The target is a DivIVA domain-containing protein from Micromonosporaceae: MRQHRIAIQMTFESNPHGTDEQFEEFLDAVQQQLDDLDREVQIAASLARRTAEFATTLEAATFEEAVNTLLVDIRTALHAAECHTGNWPQYVATDRNLQELQDV

The starting design is a minibinder of 73 residues: RIYTRGEVARMLGEARIRVRYLRDHIRVDIDFIERPPMTREVKALVIELVVEALGPGSYVVRVNDTVFWSRAH

The two are predicted to dock like this:
Amino acid sequence: MRQHRIAIQMTFESNPHGTDEQFEEFLDAVQQQLDDLDREVQIAASLARRTAEFATTLEAATFEEAVNTLLVDIRTALHAAECHTGNWPQYVATDRNLQELQDV
Amino acid sequence: RIYTRGEVARMLGEARIRVRYLRDHIRVDIDFIERPPMTREVKALVIELVVEALGPGSYVVRVNDTVFWSRAH
Repeated sequence: MRQHRIAIQMTFESNPHGTDEQFEEFLDAVQQQLDDLDREVQIAASLARRTAEFATTLEAATFEEAVNTLLVDIRTALHAAECHTGNWPQYVATDRNLQELQDV
Repeated sequence: RIYTRGEVARMLGEARIRVRYLRDHIRVDIDFIERPPMTREVKALVIELVVEALGPGSYVVRVNDTVFWSRAH
């Protein structure tokens, strides 16, 4: 078992495009869902690009196991946020980039 | 290039900063005059300095076009 610092970046699309405020409100809900799962996941977003990066440190046997765990948590949080009554368009994650982060 | 804690602190001192205490979190909007790249290191330094100034809590920090969510104890 090792500590893995990993990040997954996703690009979100929607129709209609929505406002920056709507995207922020969506990600607020996603962060709340991750918090409710008791996960320490850091979210950073680019409003213009409609991207969000999800970063965490996980203990796992392999990098693939750590990434799969984070992906499951993100998908759970995204699905739960879609079930909340927010005034945002339906967001669909279209691109994924996986990184193992270097220690400082 | 690598930014030091001192450089980021100086840049924050020159920045326009708005703080709002909301029901669930502390909202901090930062408009840097001299805009550093929002690398993971710079974001971590910004959060560290904000938490040092304002205390532990749940934060939503906006720097220009970038927003990051942070919980600090």

The site is an exposed strand of the target, around Ile43 to Ser46, and a neighbouring helix bearing the acidic Asp20, Glu24, Asp28 and Asp35. The binder's fourth strand pairs with the target strand through the backbones of Val67 and Trp69, and its loop residue Asp65 extends the pairing. Binder Arg27, Arg40 and Arg71 form salt bridges with target Glu24, Glu53 and Asp35, respectively. All structures and effects on binding here come from computation, not experiment. Each variant is built on and compared with the working design, the best so far, which is initially the starting sequence.

What happens when lysine 43, in the binder's second helix, is changed to arginine? The swap is predicted to improve binding greatly. Lysine only rests against target Ala44, whereas arginine keeps that contact and adds a salt bridge to target Glu53, probably because its longer, broader charged end can reach the acid. Binder Asp65 also settles against target Ser46. Arg43 enters the working design.

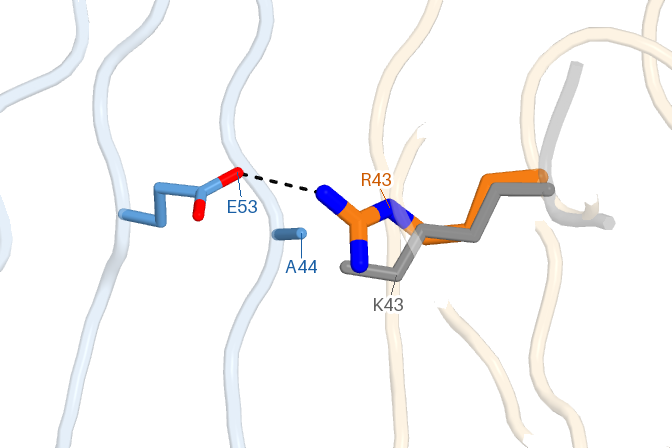
Lysine 43 to arginine beside target Ala44 and Glu53, with the old side chain gray, the new one orange and target residues blue. Only one of the repeated predictions is pictured each time, with dashes for its possible hydrogen bonds; the discussion ignores those that don't recur across predictions.

How does arginine 71 to leucine, in the binder's fourth strand, fare? Predicted binding is severely impaired. Arg71 pairs with target Asp35, which a short, uncharged leucine cannot do. That loss may contribute, but the variant has no reliable modelled placement, so its contacts are unknown. Arg71 stays.

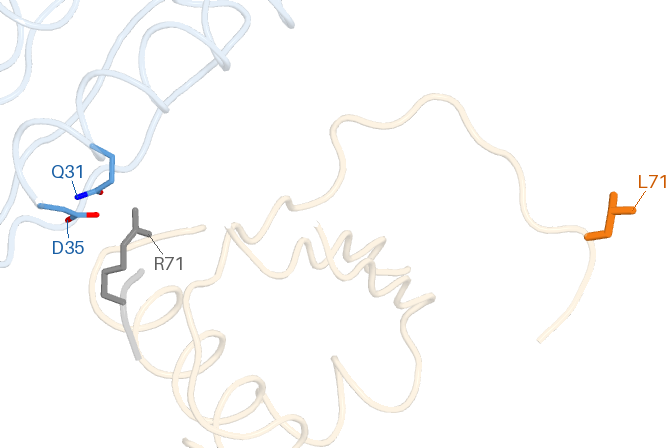
Arginine 71 to leucine, overlaid on the working design's pose, near target Gln31 and Asp35.

What comes of combining arginine 40 to tryptophan with aspartate 65 to leucine? The pair is predicted to impair binding greatly and is dropped. In the working design, Arg40 touches target Glu53, Gln99 and Leu101, while Asp65 hydrogen bonds to target Ser46 and the backbone of Leu47 and Ala48. Hydrophobic replacements plausibly disturb both polar networks, but no dependable complex emerges, and neither swap can be blamed alone.

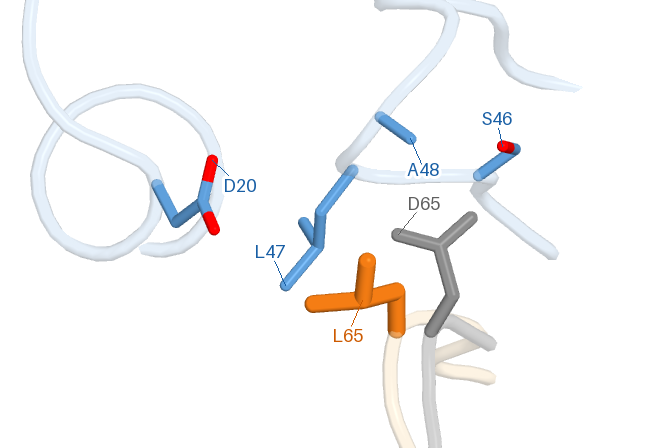
Aspartate 65 to leucine with target Asp20, Ser46, Leu47 and Ala48.

What is the effect of serine 58 to lysine with tryptophan 69 to phenylalanine? Together they are predicted to impair binding. Lys58, in the binder's third strand, forms a salt bridge to target Asp28 where serine had no lasting contact. Phe69 keeps the backbone pairing and much of the packing, but loses tryptophan's hydrogen bond to target Asp28 and its contact with Ala45. The binder's Asp24 also ends up near the like charge of target Asp28. These costs seem to outweigh the new bridge, and the variant is set aside.

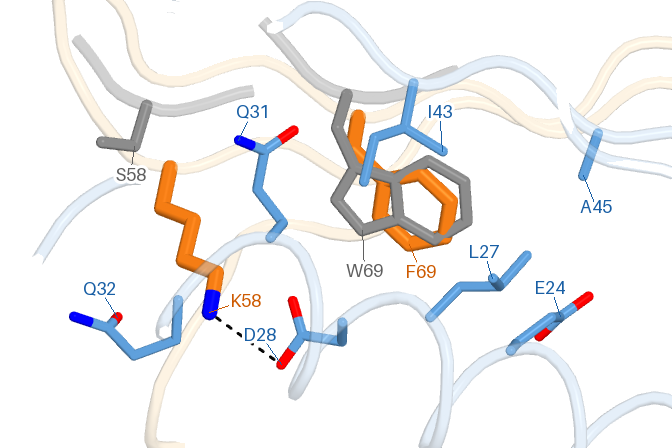
Tryptophan 69 to phenylalanine and serine 58 to lysine, among target residues including Leu27, Asp28, Gln31 and Ala45.

Where do valine 67 to leucine and arginine 71 to methionine lead? They are predicted to impair binding sharply. Leu67 meets target Glu24, Ala45 and Leu47 just as valine does, but Met71 only grazes target Gln31 and Asp35, and the salt bridge is gone. The lost charge is the more visible explanation, although leucine's extra bulk may also matter. Neither swap is kept.

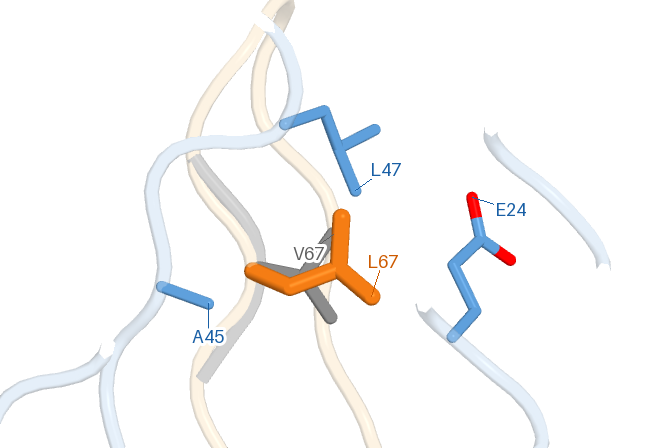
Valine 67 to leucine beside target Glu24, Ala45 and Leu47.

What does arginine 40 to alanine do on its own? It is predicted to impair binding. From the binder's second helix, arginine forms a salt bridge with target Glu53, hydrogen bonds to Gln99 and lies against Leu101. Alanine reaches none of them. Arg40 therefore appears useful even with binder Arg43 sharing the same acid, and it stays.

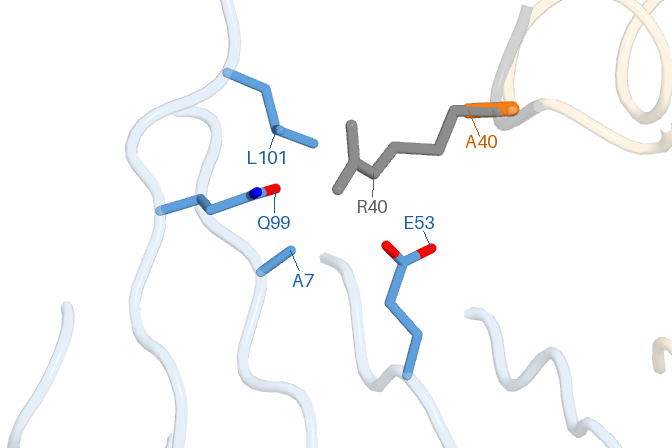
Arginine 40 to alanine with target Ala7, Glu53, Gln99 and Leu101.

How does the design respond to arginine 40 to tyrosine plus aspartate 65 to tyrosine? The prediction is a large impairment of binding. Tyrosine cannot reproduce Arg40's salt bridge to target Glu53, and a ring at binder position 65 may crowd the loop's close approach to target Ser46, Leu47 and Ala48. Both ideas are conjecture, since the variant cannot be placed on the target with confidence. The working design is unchanged.

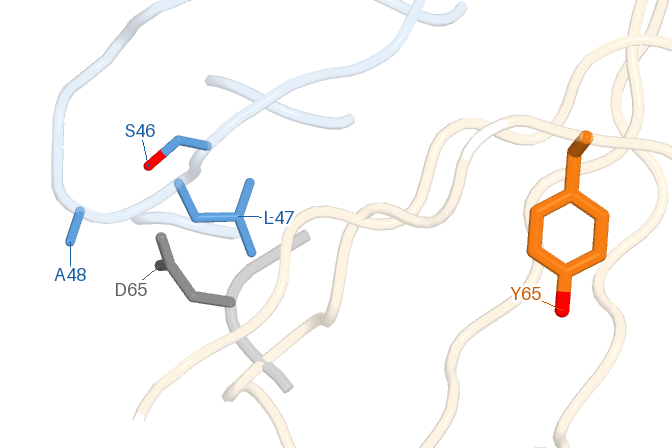
Aspartate 65 to tyrosine, overlaid on the working design's pose, near target Ser46, Leu47 and Ala48.

What about serine 58 to lysine with serine 70 to phenylalanine? This pair is predicted to improve binding. Neither serine contacts the target consistently. Lys58 now hydrogen bonds to target Gln31 and forms a salt bridge with Asp35, while Phe70 brushes target Gln42. Elsewhere, binder His73 gains packing against target Glu40, and binder Asp65 and Trp69 lose some of theirs. Another positive charge plausibly suits the acidic helix, but the credit cannot be divided. Both swaps join the working design.

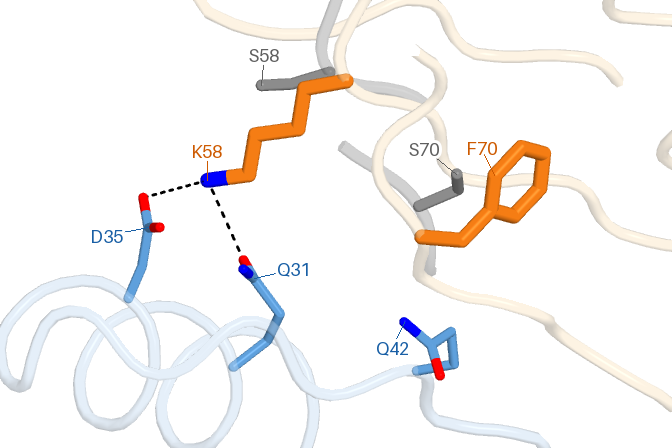
Serine 58 to lysine and serine 70 to phenylalanine beside target Gln31, Asp35 and Gln42.

What follows from arginine 40 to tryptophan together with arginine 43 to leucine? Binding is predicted to be impaired. Trp40 lies against target Ala44 and Glu53 and hydrogen bonds to the latter, but gives up Gln99 and Leu101. Leu43 makes no lasting contact, and binder Asp65 loses its hydrogen bond to target Ser46. A neutral hydrogen bond seems a poor substitute for the salt bridges to Glu53, and both arginines remain.

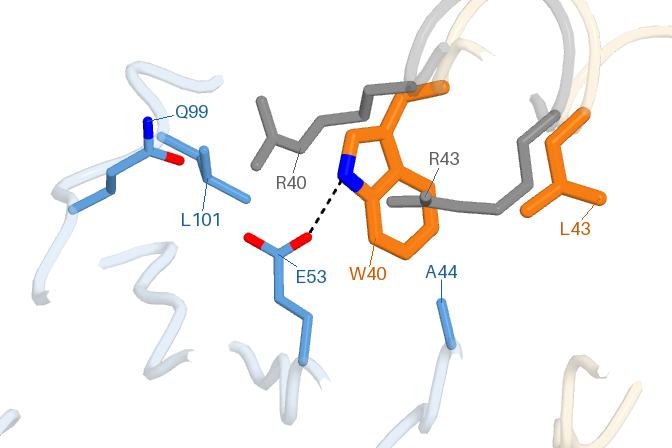
Arginine 40 to tryptophan and arginine 43 to leucine with target Ala44, Glu53, Gln99 and Leu101.

How do lysine 58 to glycine and arginine 71 to proline fare? They are predicted to impair binding heavily and are discarded. Gly58 loses touch with the target, and Pro71 rests on target Gln42, leaving Asp35 without either positive partner. Glycine and proline also tend to destabilize strands, so the binder's own sheet may suffer.

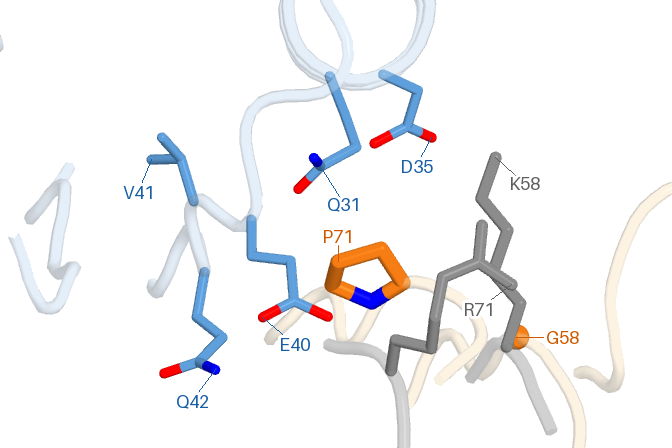
Arginine 71 to proline and lysine 58 to glycine near target Gln31, Asp35, Glu40, Val41 and Gln42.

What if arginine 43 to lysine and lysine 58 to serine restore those starting residues? The reversal is predicted to impair binding. Lys43 only skims target Ala44 and makes no bridge to Glu53, while Ser58 gives up target Gln31 and Asp35. Binder Phe70, still present, evidently cannot sustain the earlier gains by itself. Arg43 and Lys58 are retained.

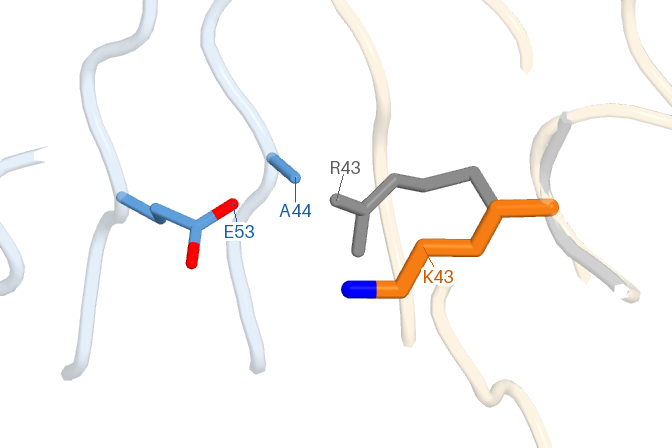
Arginine 43 to lysine beside target Ala44 and Glu53.

What does lysine 58 to histidine do? Predicted binding is essentially unchanged. Histidine loses lysine's hydrogen bond to target Gln31 and only just reaches Asp35, while binder Arg71 trades its own bridge to Asp35 for packing against target Glu40. The contacts do not explain why this costs so little, and they caution against treating either salt bridge as indispensable. The working design keeps Lys58.

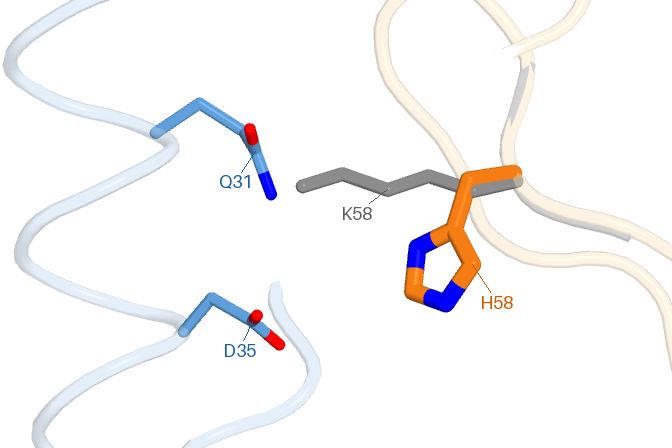
Lysine 58 to histidine beside target Gln31 and Asp35.

What results from aspartate 65 to asparagine with phenylalanine 68 to methionine? The combination is predicted to improve binding. Binder Asp65 sits near the like charge of target Asp20. Asparagine, similar in shape but neutral, hydrogen bonds to that acid and keeps the contacts with target Leu47 and Ala48, though not the bond to Ser46. Met68 covers target Ala44 as phenylalanine did, and binder Trp69 regains packing against target Asp28. Relief of repulsion is the likeliest reason, but no variant isolates it. Both swaps are carried forward.

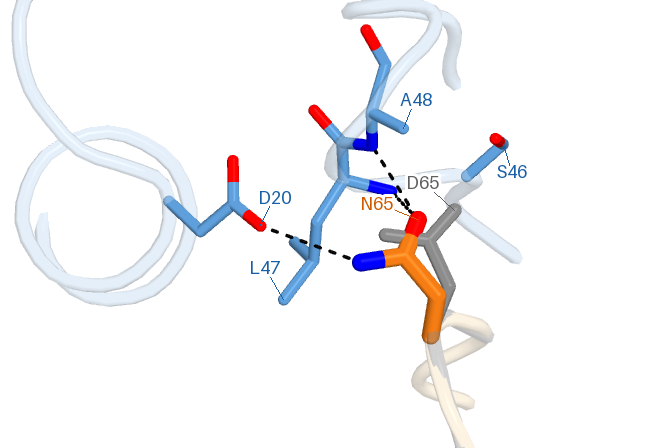
Aspartate 65 to asparagine with target Asp20, Ser46, Leu47 and Ala48.

How does tryptophan 69 to methionine compare? It is predicted to impair binding. Tryptophan spans target Glu24, Leu27, Asp28, Gln31, Ile43 and Ala45, and hydrogen bonds to Asp28. Methionine preserves the strand pairing and adds a backbone hydrogen bond to target Gln31, but covers less surface and loses the bond to Asp28. Binder Lys58 and Asn65 also lose their bonds to target Gln31 and Asp20. The broad indole ring, with its hydrogen bond donor, seems the better fit, and Trp69 stays.

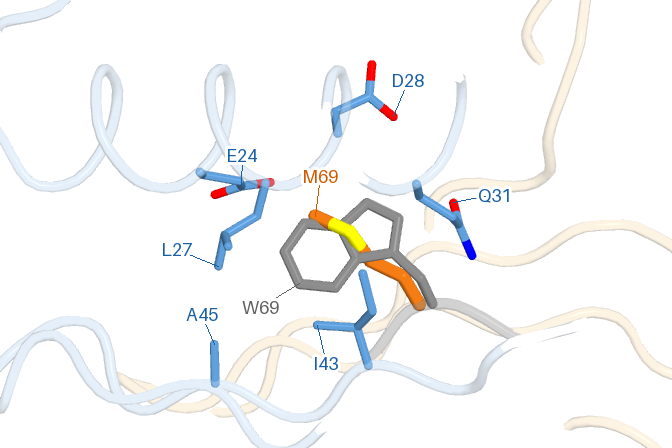
Tryptophan 69 to methionine among target Glu24, Leu27, Asp28, Gln31, Ile43 and Ala45.

What of valine 67 to leucine with phenylalanine 70 to tyrosine? Predicted binding is impaired. Both positions keep their partners, target Glu24, Ala45 and Leu47 for Leu67 and target Gln42 for Tyr70. Nearby, however, binder Asn65 loses its hydrogen bond to target Asp20 and part of its hold on Leu47. A larger residue at 67 may nudge the loop away, though tyrosine's share is unknown. Neither swap is adopted.

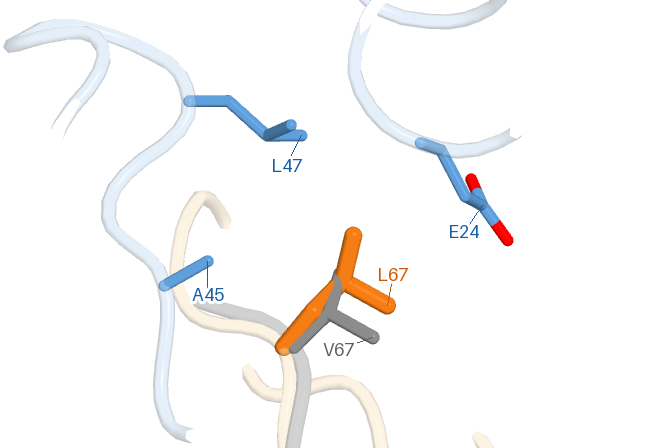
Valine 67 to leucine with target Glu24, Ala45 and Leu47.

What happens with valine 67 to isoleucine and tryptophan 69 to methionine? The variant is predicted to impair binding and is left behind. Ile67 retains valine's contacts, while Met69 again loses target Glu24, Ala45 and the hydrogen bond to Asp28. Binder Lys58 and Asn65 shed hydrogen bonds too. Since methionine alone gives a similar outcome, this says little about isoleucine.

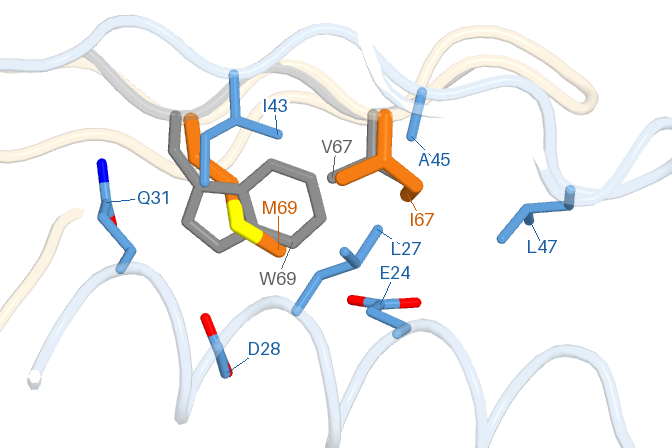
Tryptophan 69 to methionine and valine 67 to isoleucine, among target residues including Glu24, Asp28, Ala45 and Leu47.

Where do arginine 43 to tyrosine and valine 67 to methionine take the design? They are predicted to impair binding greatly. Tyr43 loses arginine's contacts with target Ala44 and Glu53. Met67 keeps valine's partners, but binder Asn65 loses its bond to target Asp20 and its packing against Leu47, and binder Trp69 parts from target Glu24. A missing salt bridge and local crowding may add up. The working design stands.

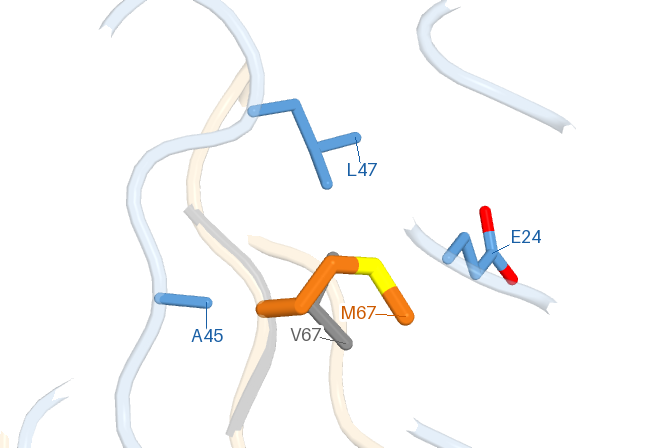
Valine 67 to methionine beside target Glu24, Ala45 and Leu47.

The best design overall combines lysine 43 to arginine, serine 58 to lysine, aspartate 65 to asparagine, phenylalanine 68 to methionine and serine 70 to phenylalanine. Its interface is modelled with confidence, and it is predicted to bind far better than the start. Its sequence is: RIYTRGEVARMLGEARIRVRYLRDHIRVDIDFIERPPMTREVRALVIELVVEALGPGKYVVRVNNTVMWFRAH

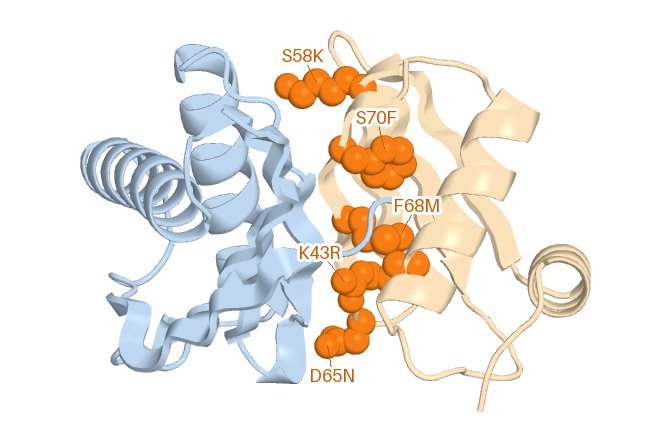
The whole final complex, with the target pale blue, the binder pale orange and side chains that differ from the start as orange spheres.

Against this target, the predictions favor a binder strand paired with the target's exposed strand, flanked by side chains that complement its acids. Binder positions 40 and 43 do best with arginine, both reaching target Glu53. Position 71 also favors arginine, though its bridge to target Asp35 may not be the whole reason. Tryptophan suits position 69, where it packs between the target's helix and strand and donates a hydrogen bond to Asp28. Evidence from paired swaps points to compact valine at 67 and neutral, polar asparagine at 65, near target Asp20. Lysine and histidine serve about equally at 58, while binder Met68 and Phe70 belong to improved variants without being tested alone.

The predictions argue against replacing the arginines at 40, 43 or 71 with uncharged residues, or shrinking Trp69. More tentatively, they disfavor extra bulk at 65 and 67, glycine or proline in the contacting strands, and negative charge close to the target's acidic helix.